The starting design was an 89-residue helical minibinder, modelled against an NAD(P)H-dependent FMN reductase from Xanthomonadaceae. Its second, third and fourth helices lay across a target surface made mostly of loops.

Target sequence: MTPPLNLALLYGSTREGRFCDIVADWLRGLLAQRRDYAVDAIDPAMLDLPHRHGGAPSVDLVNLQQRIWRADAFVVVTPEYNHGYPAALKHMIDLVASHWHAKPVGFVAYGGLSGGSRAVEQLRQVFSGLHATPVRDGVYFNQAWNRFDSGGRPHDADASEHAARRMLDQLAWYGHALRQARAAWPYPAG

Starting binder sequence: MKKELFKEFAELYFNMLVDRAKEEYPGVDPDSEEGAKIIMDYFNDDFDAAEAFLKEYFKKNKIKLTTKNIVLYYKALGDKFEEYEKEYQ

Computed backbone of the complex, before any changes:
Amino acid sequence: MTPPLNLALLYGSTREGRFCDIVADWLRGLLAQRRDYAVDAIDPAMLDLPHRHGGAPSVDLVNLQQRIWRADAFVVVTPEYNHGYPAALKHMIDLVASHWHAKPVGFVAYGGLSGGSRAVEQLRQVFSGLHATPVRDGVYFNQAWNRFDSGGRPHDADASEHAARRMLDQLAWYGHALRQARAAWPYPAG
Amino acid sequence: MKKELFKEFAELYFNMLVDRAKEEYPGVDPDSEEGAKIIMDYFNDDFDAAEAFLKEYFKKNKIKLTTKNIVLYYKALGDKFEEYEKEYQ
Repeated sequence: MTPPLNLALLYGSTREGRFCDIVADWLRGLLAQRRDYAVDAIDPAMLDLPHRHGGAPSVDLVNLQQRIWRADAFVVVTPEYNHGYPAALKHMIDLVASHWHAKPVGFVAYGGLSGGSRAVEQLRQVFSGLHATPVRDGVYFNQAWNRFDSGGRPHDADASEHAARRMLDQLAWYGHALRQARAAWPYPAG
Repeated sequence: MKKELFKEFAELYFNMLVDRAKEEYPGVDPDSEEGAKIIMDYFNDDFDAAEAFLKEYFKKNKIKLTTKNIVLYYKALGDKFEEYEKEYQ
């Protein structure tokens, strides 16, 4: 009887009418079938975050920092914009200091031909710099404009679900291991 | 019924990418194989532009931002650019 992992599900896009909602809703449906995660959906489109670092923190920034601190694991759902990840996602990440340490992160990405893989490779470097541990497998929706039916489900449902299950299983393995390690002794950030 | 809007949406977005190609590569004929590769690269690499265009088109035409509508309009883009790509292999 292990307590579920607190999973922060981070939305990468802040656009109204974003495709991110379709992908995130699908993933949340899969997560709802699992008992090993308690999901906290963190959407920067719904947060009033300061434009500048260093000033008095907003209420939403303080709450964001607490939500990241509580998280045992992260999943980022993101488009690829201009060969990279959205600026709003990076801004949200940069506003939170040390609460990423010794926690795993998984990626569900979408885009054109690359399926968001270029954005994910850049984000893996960002999270590694924050002392977070990207897991090996992810979910990639290439040519996303043709991948979903009108109910918001992937046409290749079995393959997409398999990819998500692999990523979430890896994430849970690291999540339990690293939560136990953090409870046993402090992470040596240097 | 909505087939005219799907077609208009896809054609307007395609023309926007053609205009971008003309501006960025004025020495390249947009009807050439090289021009088609540039336009397909814009489509394949710039999901951000497609999302922005979809939002503005929906606002202008008072189309509700629902999963069904978003998926169907994106499918219209996919169909348009798939057809275009086949023309140039």

From the binder's second helix, N44 made a backbone hydrogen bond with target L113, and D45 formed a salt bridge with target R118. The third helix set F47 among target F19, Y110, G111, A144 and W145, paired D48 with target R15, and used E51 to hydrogen-bond to target Y81 and the F19 backbone. The fourth helix covered a largely nonpolar stretch that included target F19, I22, W145 and F148. All structures and outcomes described here are computed predictions, and none was measured in an experiment.

## Candidate 1: L77I

The mutation L77I, in the binder's fourth helix, left predicted affinity about the same. Leucine had made no consistent contact with the target, whereas isoleucine rested against target W145. Elsewhere, some contacts formed and others disappeared, including the backbone hydrogen bond between binder N44 and target L113. Gains and losses may have cancelled, and the starting design remained the running best.

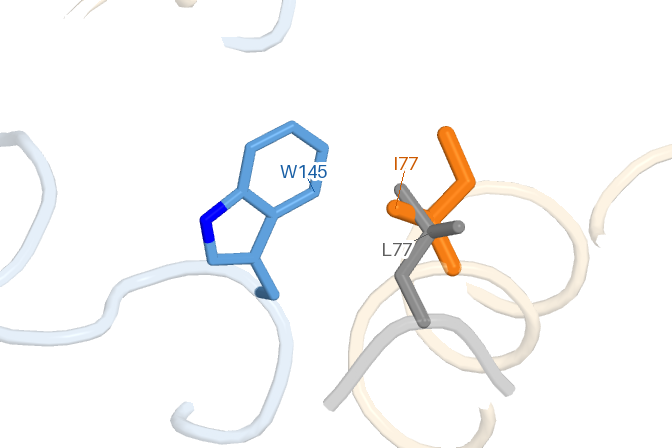
L77I is shown beside target W145, with the old side chain in gray, the new one in orange and the target in blue. Throughout, dashed lines are the polar contacts of just the one model drawn; some don't hold up in repeat predictions, and the text doesn't count them.

## Candidate 2: K55E

With K55E, in the third helix, predicted affinity rose. Lysine had simply lain against target E16. Glutamate kept that contact, formed a salt bridge with target R15 and accepted a hydrogen bond from the E16 backbone. Binder D48 also gained a hydrogen bond to target N82.

An acid might seem a poor neighbor for target E16, but this loop also offered a positive arginine and a backbone amide, both natural partners for a carboxylate. These probably outweighed any repulsion. K55E was carried forward in the running best.

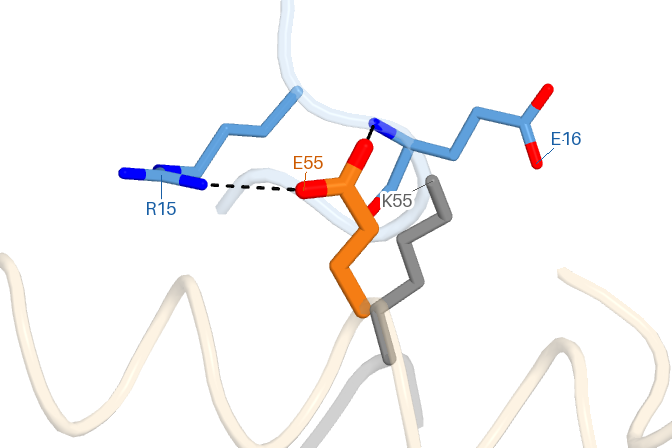
K55E is shown with target R15 and E16.

## Candidate 3: K68E

The same charge reversal in the fourth helix, K68E, ranked about level with the running best. Lysine had only grazed target S150, and glutamate settled more fully against it without finding a salt bridge or hydrogen bond. Meanwhile, the hydrogen bonds from binder D45 to target H83 and from binder D48 to target N82 were lost. The closer contact brought no net benefit, and the mutation was not kept.

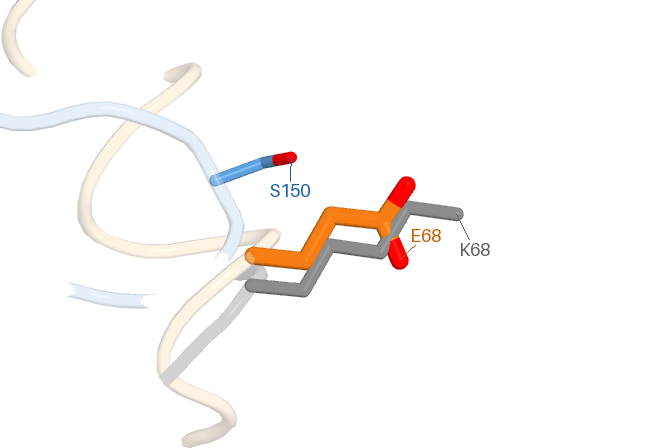
K68E is shown next to target S150.

## Candidate 4: F43H

F43H, in the second helix, was predicted to improve binding. Both phenylalanine and histidine leaned on target W145, and nothing else changed at the interface, so these contacts did not explain the gain. Histidine retains a flat ring while being smaller and able to form hydrogen bonds, which may have suited a place beside the tryptophan's indole. The running best now carried F43H/K55E.

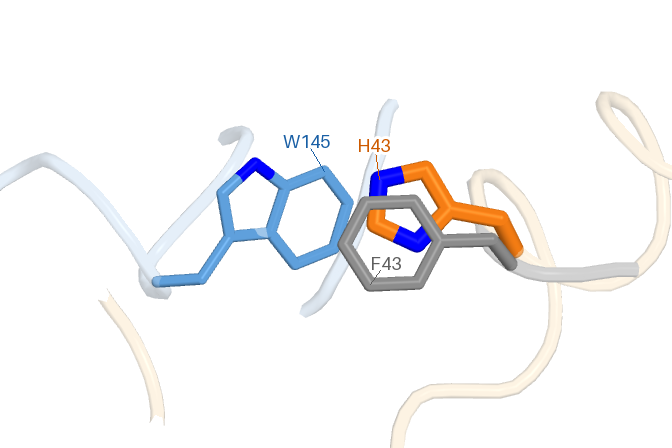
F43H is shown next to target W145.

## Candidate 5: Y74E

Computed binding went down with Y74E, in the fourth helix. Tyrosine had sat against target F19 and W145, and glutamate still reached both. A carboxylate, however, is costly to remove from water and offers aromatic neighbors less nonpolar surface than a ring does, which probably contributed to the decline. Binder L54 also lost touch with target G17. The running best kept its tyrosine.

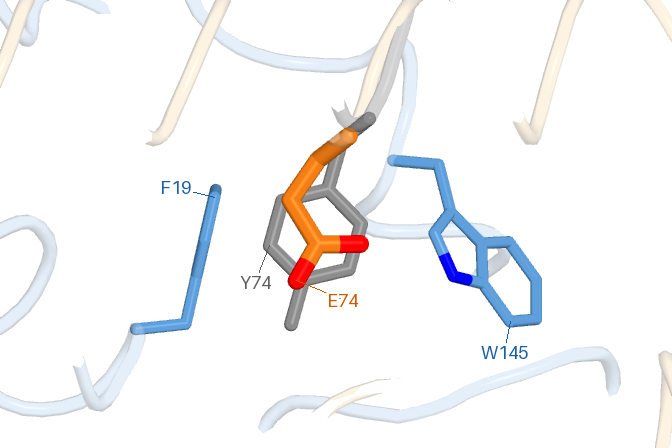
Y74E is shown with target F19 and W145.

## Candidate 6: N44S

The candidate carrying N44S, in the second helix, ranked lower and was set aside. Serine preserved the backbone-to-backbone hydrogen bond with target L113 but lacked the packing that asparagine had made against that residue. The hydrogen bond from binder D45 to target H83 disappeared too. Although the main chain supplied the link to the target here, the side chain's reach appeared to matter as well.

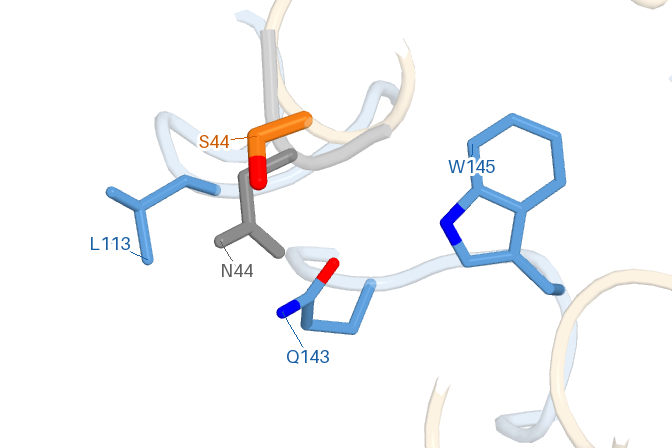
N44S is shown with target L113, Q143 and W145.

## Candidate 7: I70L

Predicted affinity fell when I70L was introduced into the fourth helix. Leucine touched target G17 and I22, just as isoleucine had. Around it, binder T67 lost contact with target I22 and binder E55 came close to the like charge of target E16, although binder Y74 gained a hydrogen bond to the target G17 backbone. Moving the side chain's branch point may have disturbed the fit of its neighbors, but the contacts gave no clear cause. Isoleucine stayed.

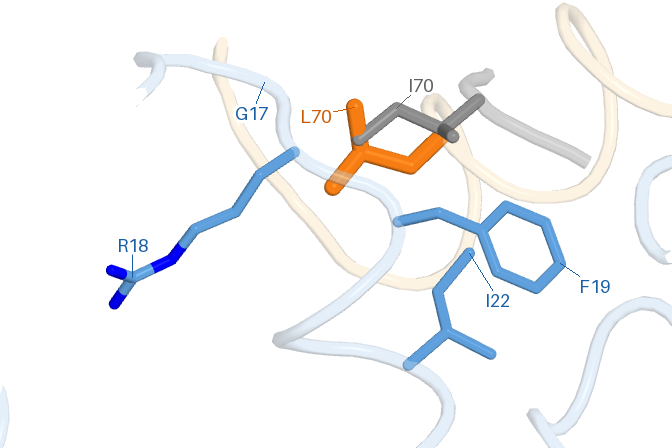
I70L is shown among target G17, R18, F19 and I22.

## Candidate 8: E51W

E51W, in the third helix, was predicted to impair binding severely. Glutamate had fitted against target R15 and Y81, with hydrogen bonds to Y81 and the target F19 backbone. The tryptophan variant could not be placed reliably, so its contacts were unknown. A bulky indole cannot accept hydrogen bonds as a carboxylate does, and it may also have been too large for the site. The running best was unchanged.

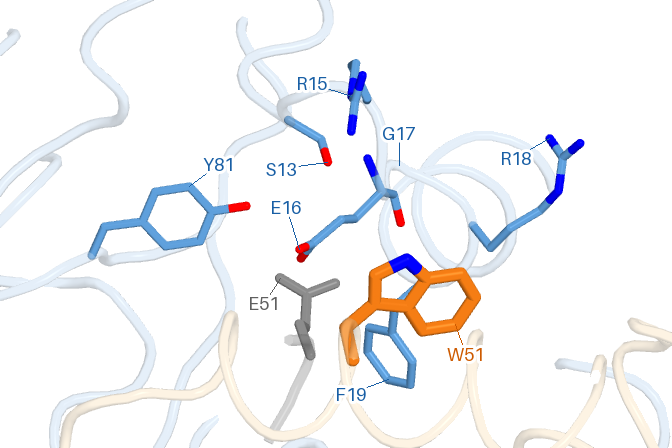
E51W is shown with nearby target residues, including R15, F19 and Y81.

## Candidate 9: A52L

Predicted affinity was lower with A52L, one position along the third helix. Alanine had only brushed target R15, and leucine made fuller contact with it. At the same time, binder E55 lost its salt bridge to that arginine and sat near the negative charge of target E16. The added bulk seemed to have bought packing at the expense of a more useful charge pair, and the mutation was dropped.

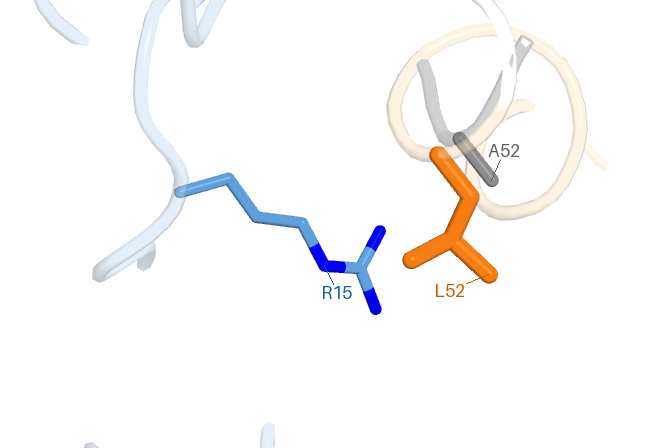
A52L is shown beside target R15.

## Candidate 10: L54I

Computed binding went up with L54I, also in the third helix. The residue's own contact became lighter, since leucine had rested on target G17 and isoleucine only skimmed it. New contacts appeared elsewhere: binder F47 with target P79, binder K59 with target E16, and binder T67 with target G151. The benefit was plausibly indirect, with the altered shape letting the helices seat differently. The running best became F43H/L54I/K55E.

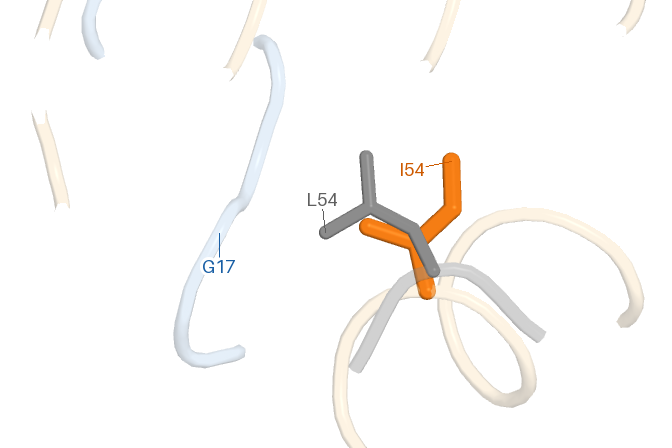
L54I is shown beside target G17.

## Candidate 11: E51T

The E51T candidate ranked far lower than the running best and was discarded. From the third helix, threonine touched target R15 and R18 but made neither of glutamate's hydrogen bonds, to target Y81 and the F19 backbone. Binder D48 also lost its hydrogen bond to target N82. Since both a small polar residue and a large aromatic one had fared badly here, the likely requirement was a carboxylate with enough reach to meet those donors.

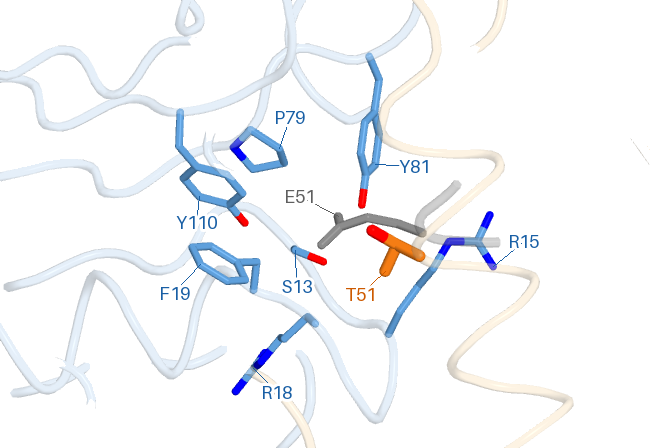
E51T is shown with surrounding target residues, including R15, R18, F19 and Y81.

## Candidate 12: E55D

Predicted affinity fell sharply with E55D, which shortened this third-helix side chain by one methylene group. Aspartate still touched target R15 and E16, but the salt bridge to R15 and the hydrogen bond to the E16 backbone were gone, and its charge lay close to that of E16. New hydrogen bonds from binder E51 to target S13 and Y110 did not compensate. Negative charge apparently helped only when it was delivered to the right spot, and glutamate was retained.

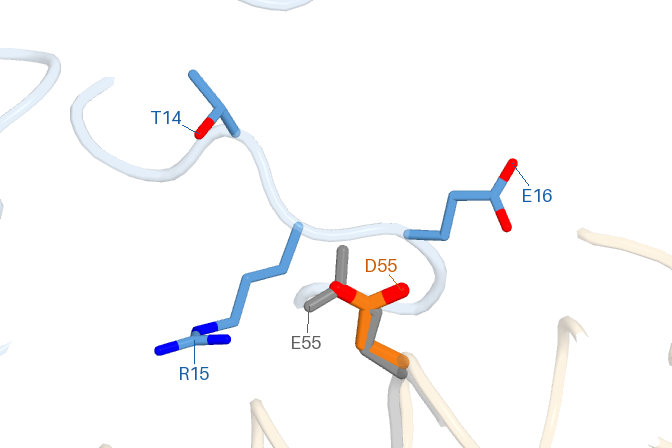
E55D is shown with target T14, R15 and E16.

## Candidate 13: V71F

V71F, in the fourth helix, was predicted to impair binding. Valine had spanned target I22 and the loop residues F148, D149 and S150. Phenylalanine kept the loop contacts but no longer met target I22, and neither did binder T67. The contacts of binder F47 with target P79 and binder K59 with target E16 also vanished. The larger ring may have propped the helix out of position, and valine stayed in the running best.

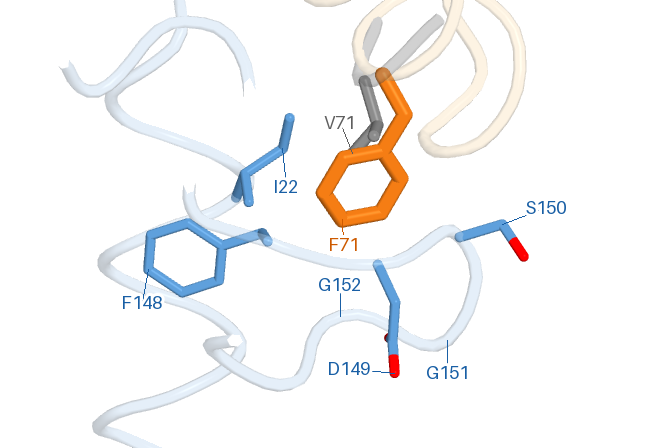
V71F is shown with target I22 and the loop from F148 to G152.

## Candidate 14: N61H

Computed binding was essentially unchanged by N61H, toward the end of the third helix. Neither asparagine nor histidine made a lasting contact with the target, and the rest of the interface stayed as it was. The result fitted a position outside the binding surface, and the mutation was not carried forward.

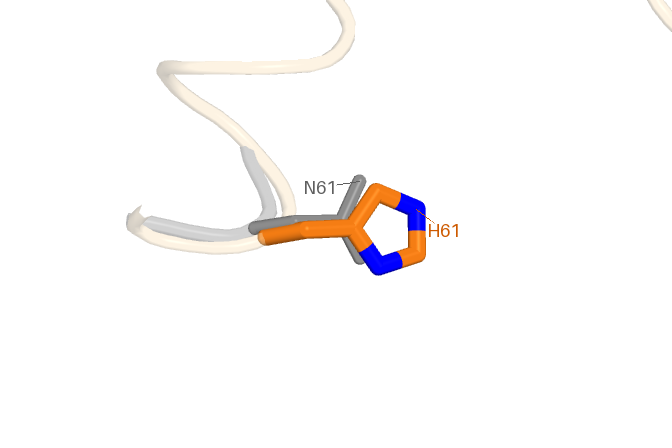
N61H is shown with no target residue near enough to be drawn.

## Candidate 15: Y74L

With Y74L, in the fourth helix, predicted affinity was much lower. In the running best, tyrosine both lay against target F19 and W145 and hydrogen-bonded to the target backbone at G17 and F19. Leucine kept only the nonpolar contacts. Hydrogen bonds from binder H43 to target W145 and from binder D48 to target N82 were lost as well. Together with Y74E, this suggested that the site favored tyrosine's combination of a ring and a hydroxyl, and tyrosine remained.

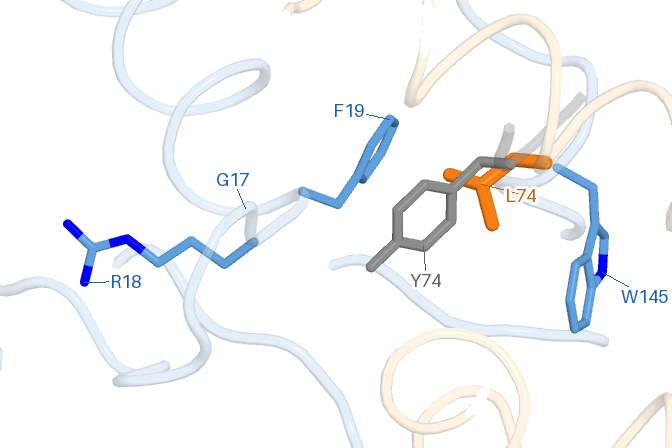
Y74L is shown among target G17, R18, F19 and W145.

## Candidate 16: D45G

Removing a second-helix side chain through D45G made computed binding go down. Aspartate had formed a salt bridge with target R118 and a hydrogen bond with target H83, while lying near the like charge of target E80. Glycine made only a glancing contact with target N82. The lost interactions presumably counted for more than any relief from repulsion, and glycine may also have loosened the helix. The mutation was not adopted.

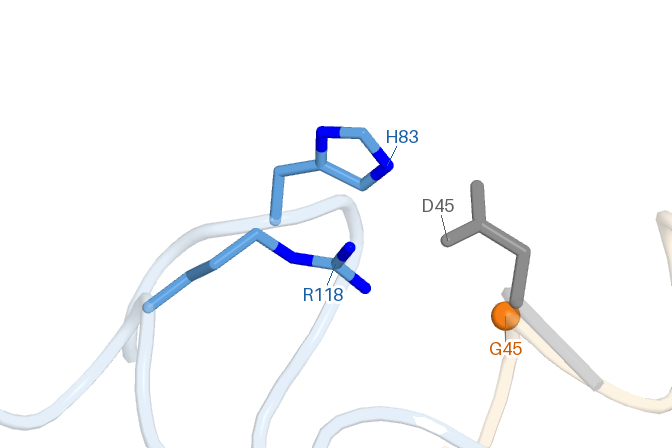
D45G is shown with target H83 and R118.

## Candidate 17: L65S

L65S, in the loop between the binder's third and fourth helices, made no appreciable difference to predicted affinity. Leucine had leaned against target E16, whereas serine formed a hydrogen bond with the backbone of target G17. One modest interaction seemed to have replaced another of similar worth, as can happen when a new hydrogen bond must compete with water. The running best kept leucine.

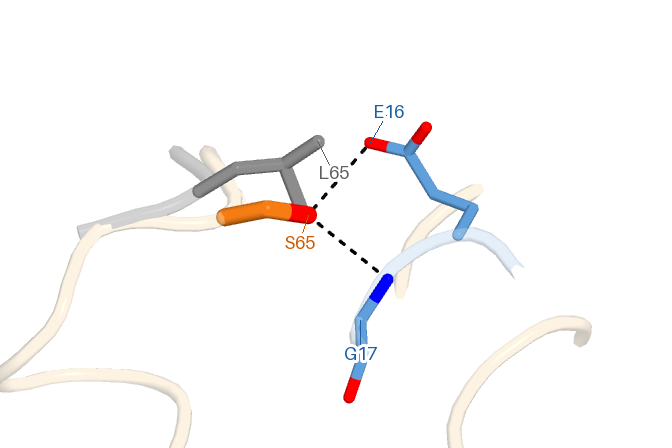
L65S is shown with target E16 and G17.

## Candidate 18: N44G

The N44G candidate ranked lower and was not kept. In the running best, this second-helix asparagine made a backbone hydrogen bond with target L113, nestled against the same residue and hydrogen-bonded to target Q143. Glycine retained only the backbone bond. Elsewhere, binder E51 gained contacts, while binder F47 and F58 lost theirs with target P79 and G17, respectively. As with serine, the main-chain link alone seemed unable to replace the full asparagine.

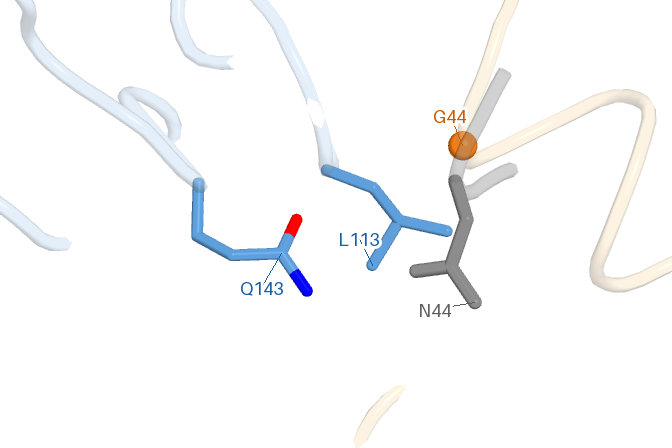
N44G is shown with target L113 and Q143.

## The final design

The best design overall carried F43H/L54I/K55E. It ranked far higher than the starting design, and its interface was predicted with confidence.

Final binder sequence: MKKELFKEFAELYFNMLVDRAKEEYPGVDPDSEEGAKIIMDYHNDDFDAAEAFIEEYFKKNKIKLTTKNIVLYYKALGDKFEEYEKEYQ

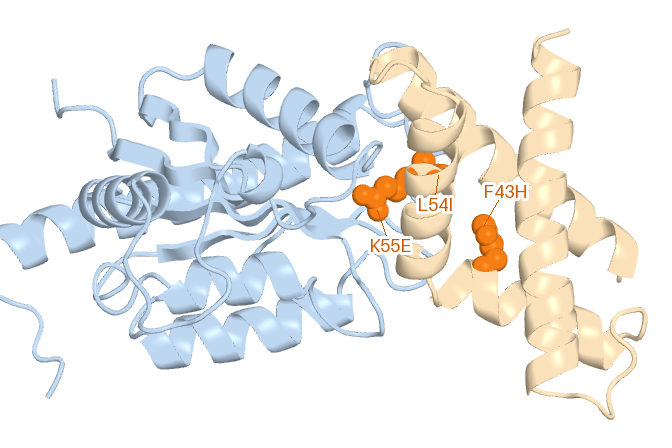
The whole final complex is shown with the target in pale blue, the binder in pale orange and the side chains changed by F43H/L54I/K55E as orange spheres.

The predictions favored a binder that brought well-placed acidic side chains to the target's arginines and backbone amides. Glutamate was preferred at binder position 51, where it met target Y81 and the F19 backbone, and at position 55, where it met target R15 and the E16 backbone. Binder D45 engaged target R118 and H83. Binder D48, paired with target R15, and binder F47, seated among target P79, Y110 and W145, also looked central, although neither was mutated.

Around target W145, the predictions favored rings capable of hydrogen bonding: histidine at binder position 43 and tyrosine at 74. Asparagine was preferred at binder position 44, beside target L113 and Q143. Near target G17 and I22, the preference was for beta-branched nonpolar residues, with isoleucine at binder positions 54 and 70 and valine at 71. Binder positions 61, 65, 68 and 77 each tolerated the one substitution tried.

The changes to avoid, by these predictions, were shortening or replacing the binder's glutamates at 51 and 55, giving up the tyrosine at 74, trimming the side chains at 44 or 45, and adding bulk at 52 or 71. Extra contact alone was a poor guide to predicted affinity, which appeared to depend more on side chains whose length and shape let the polar groups reach their partners.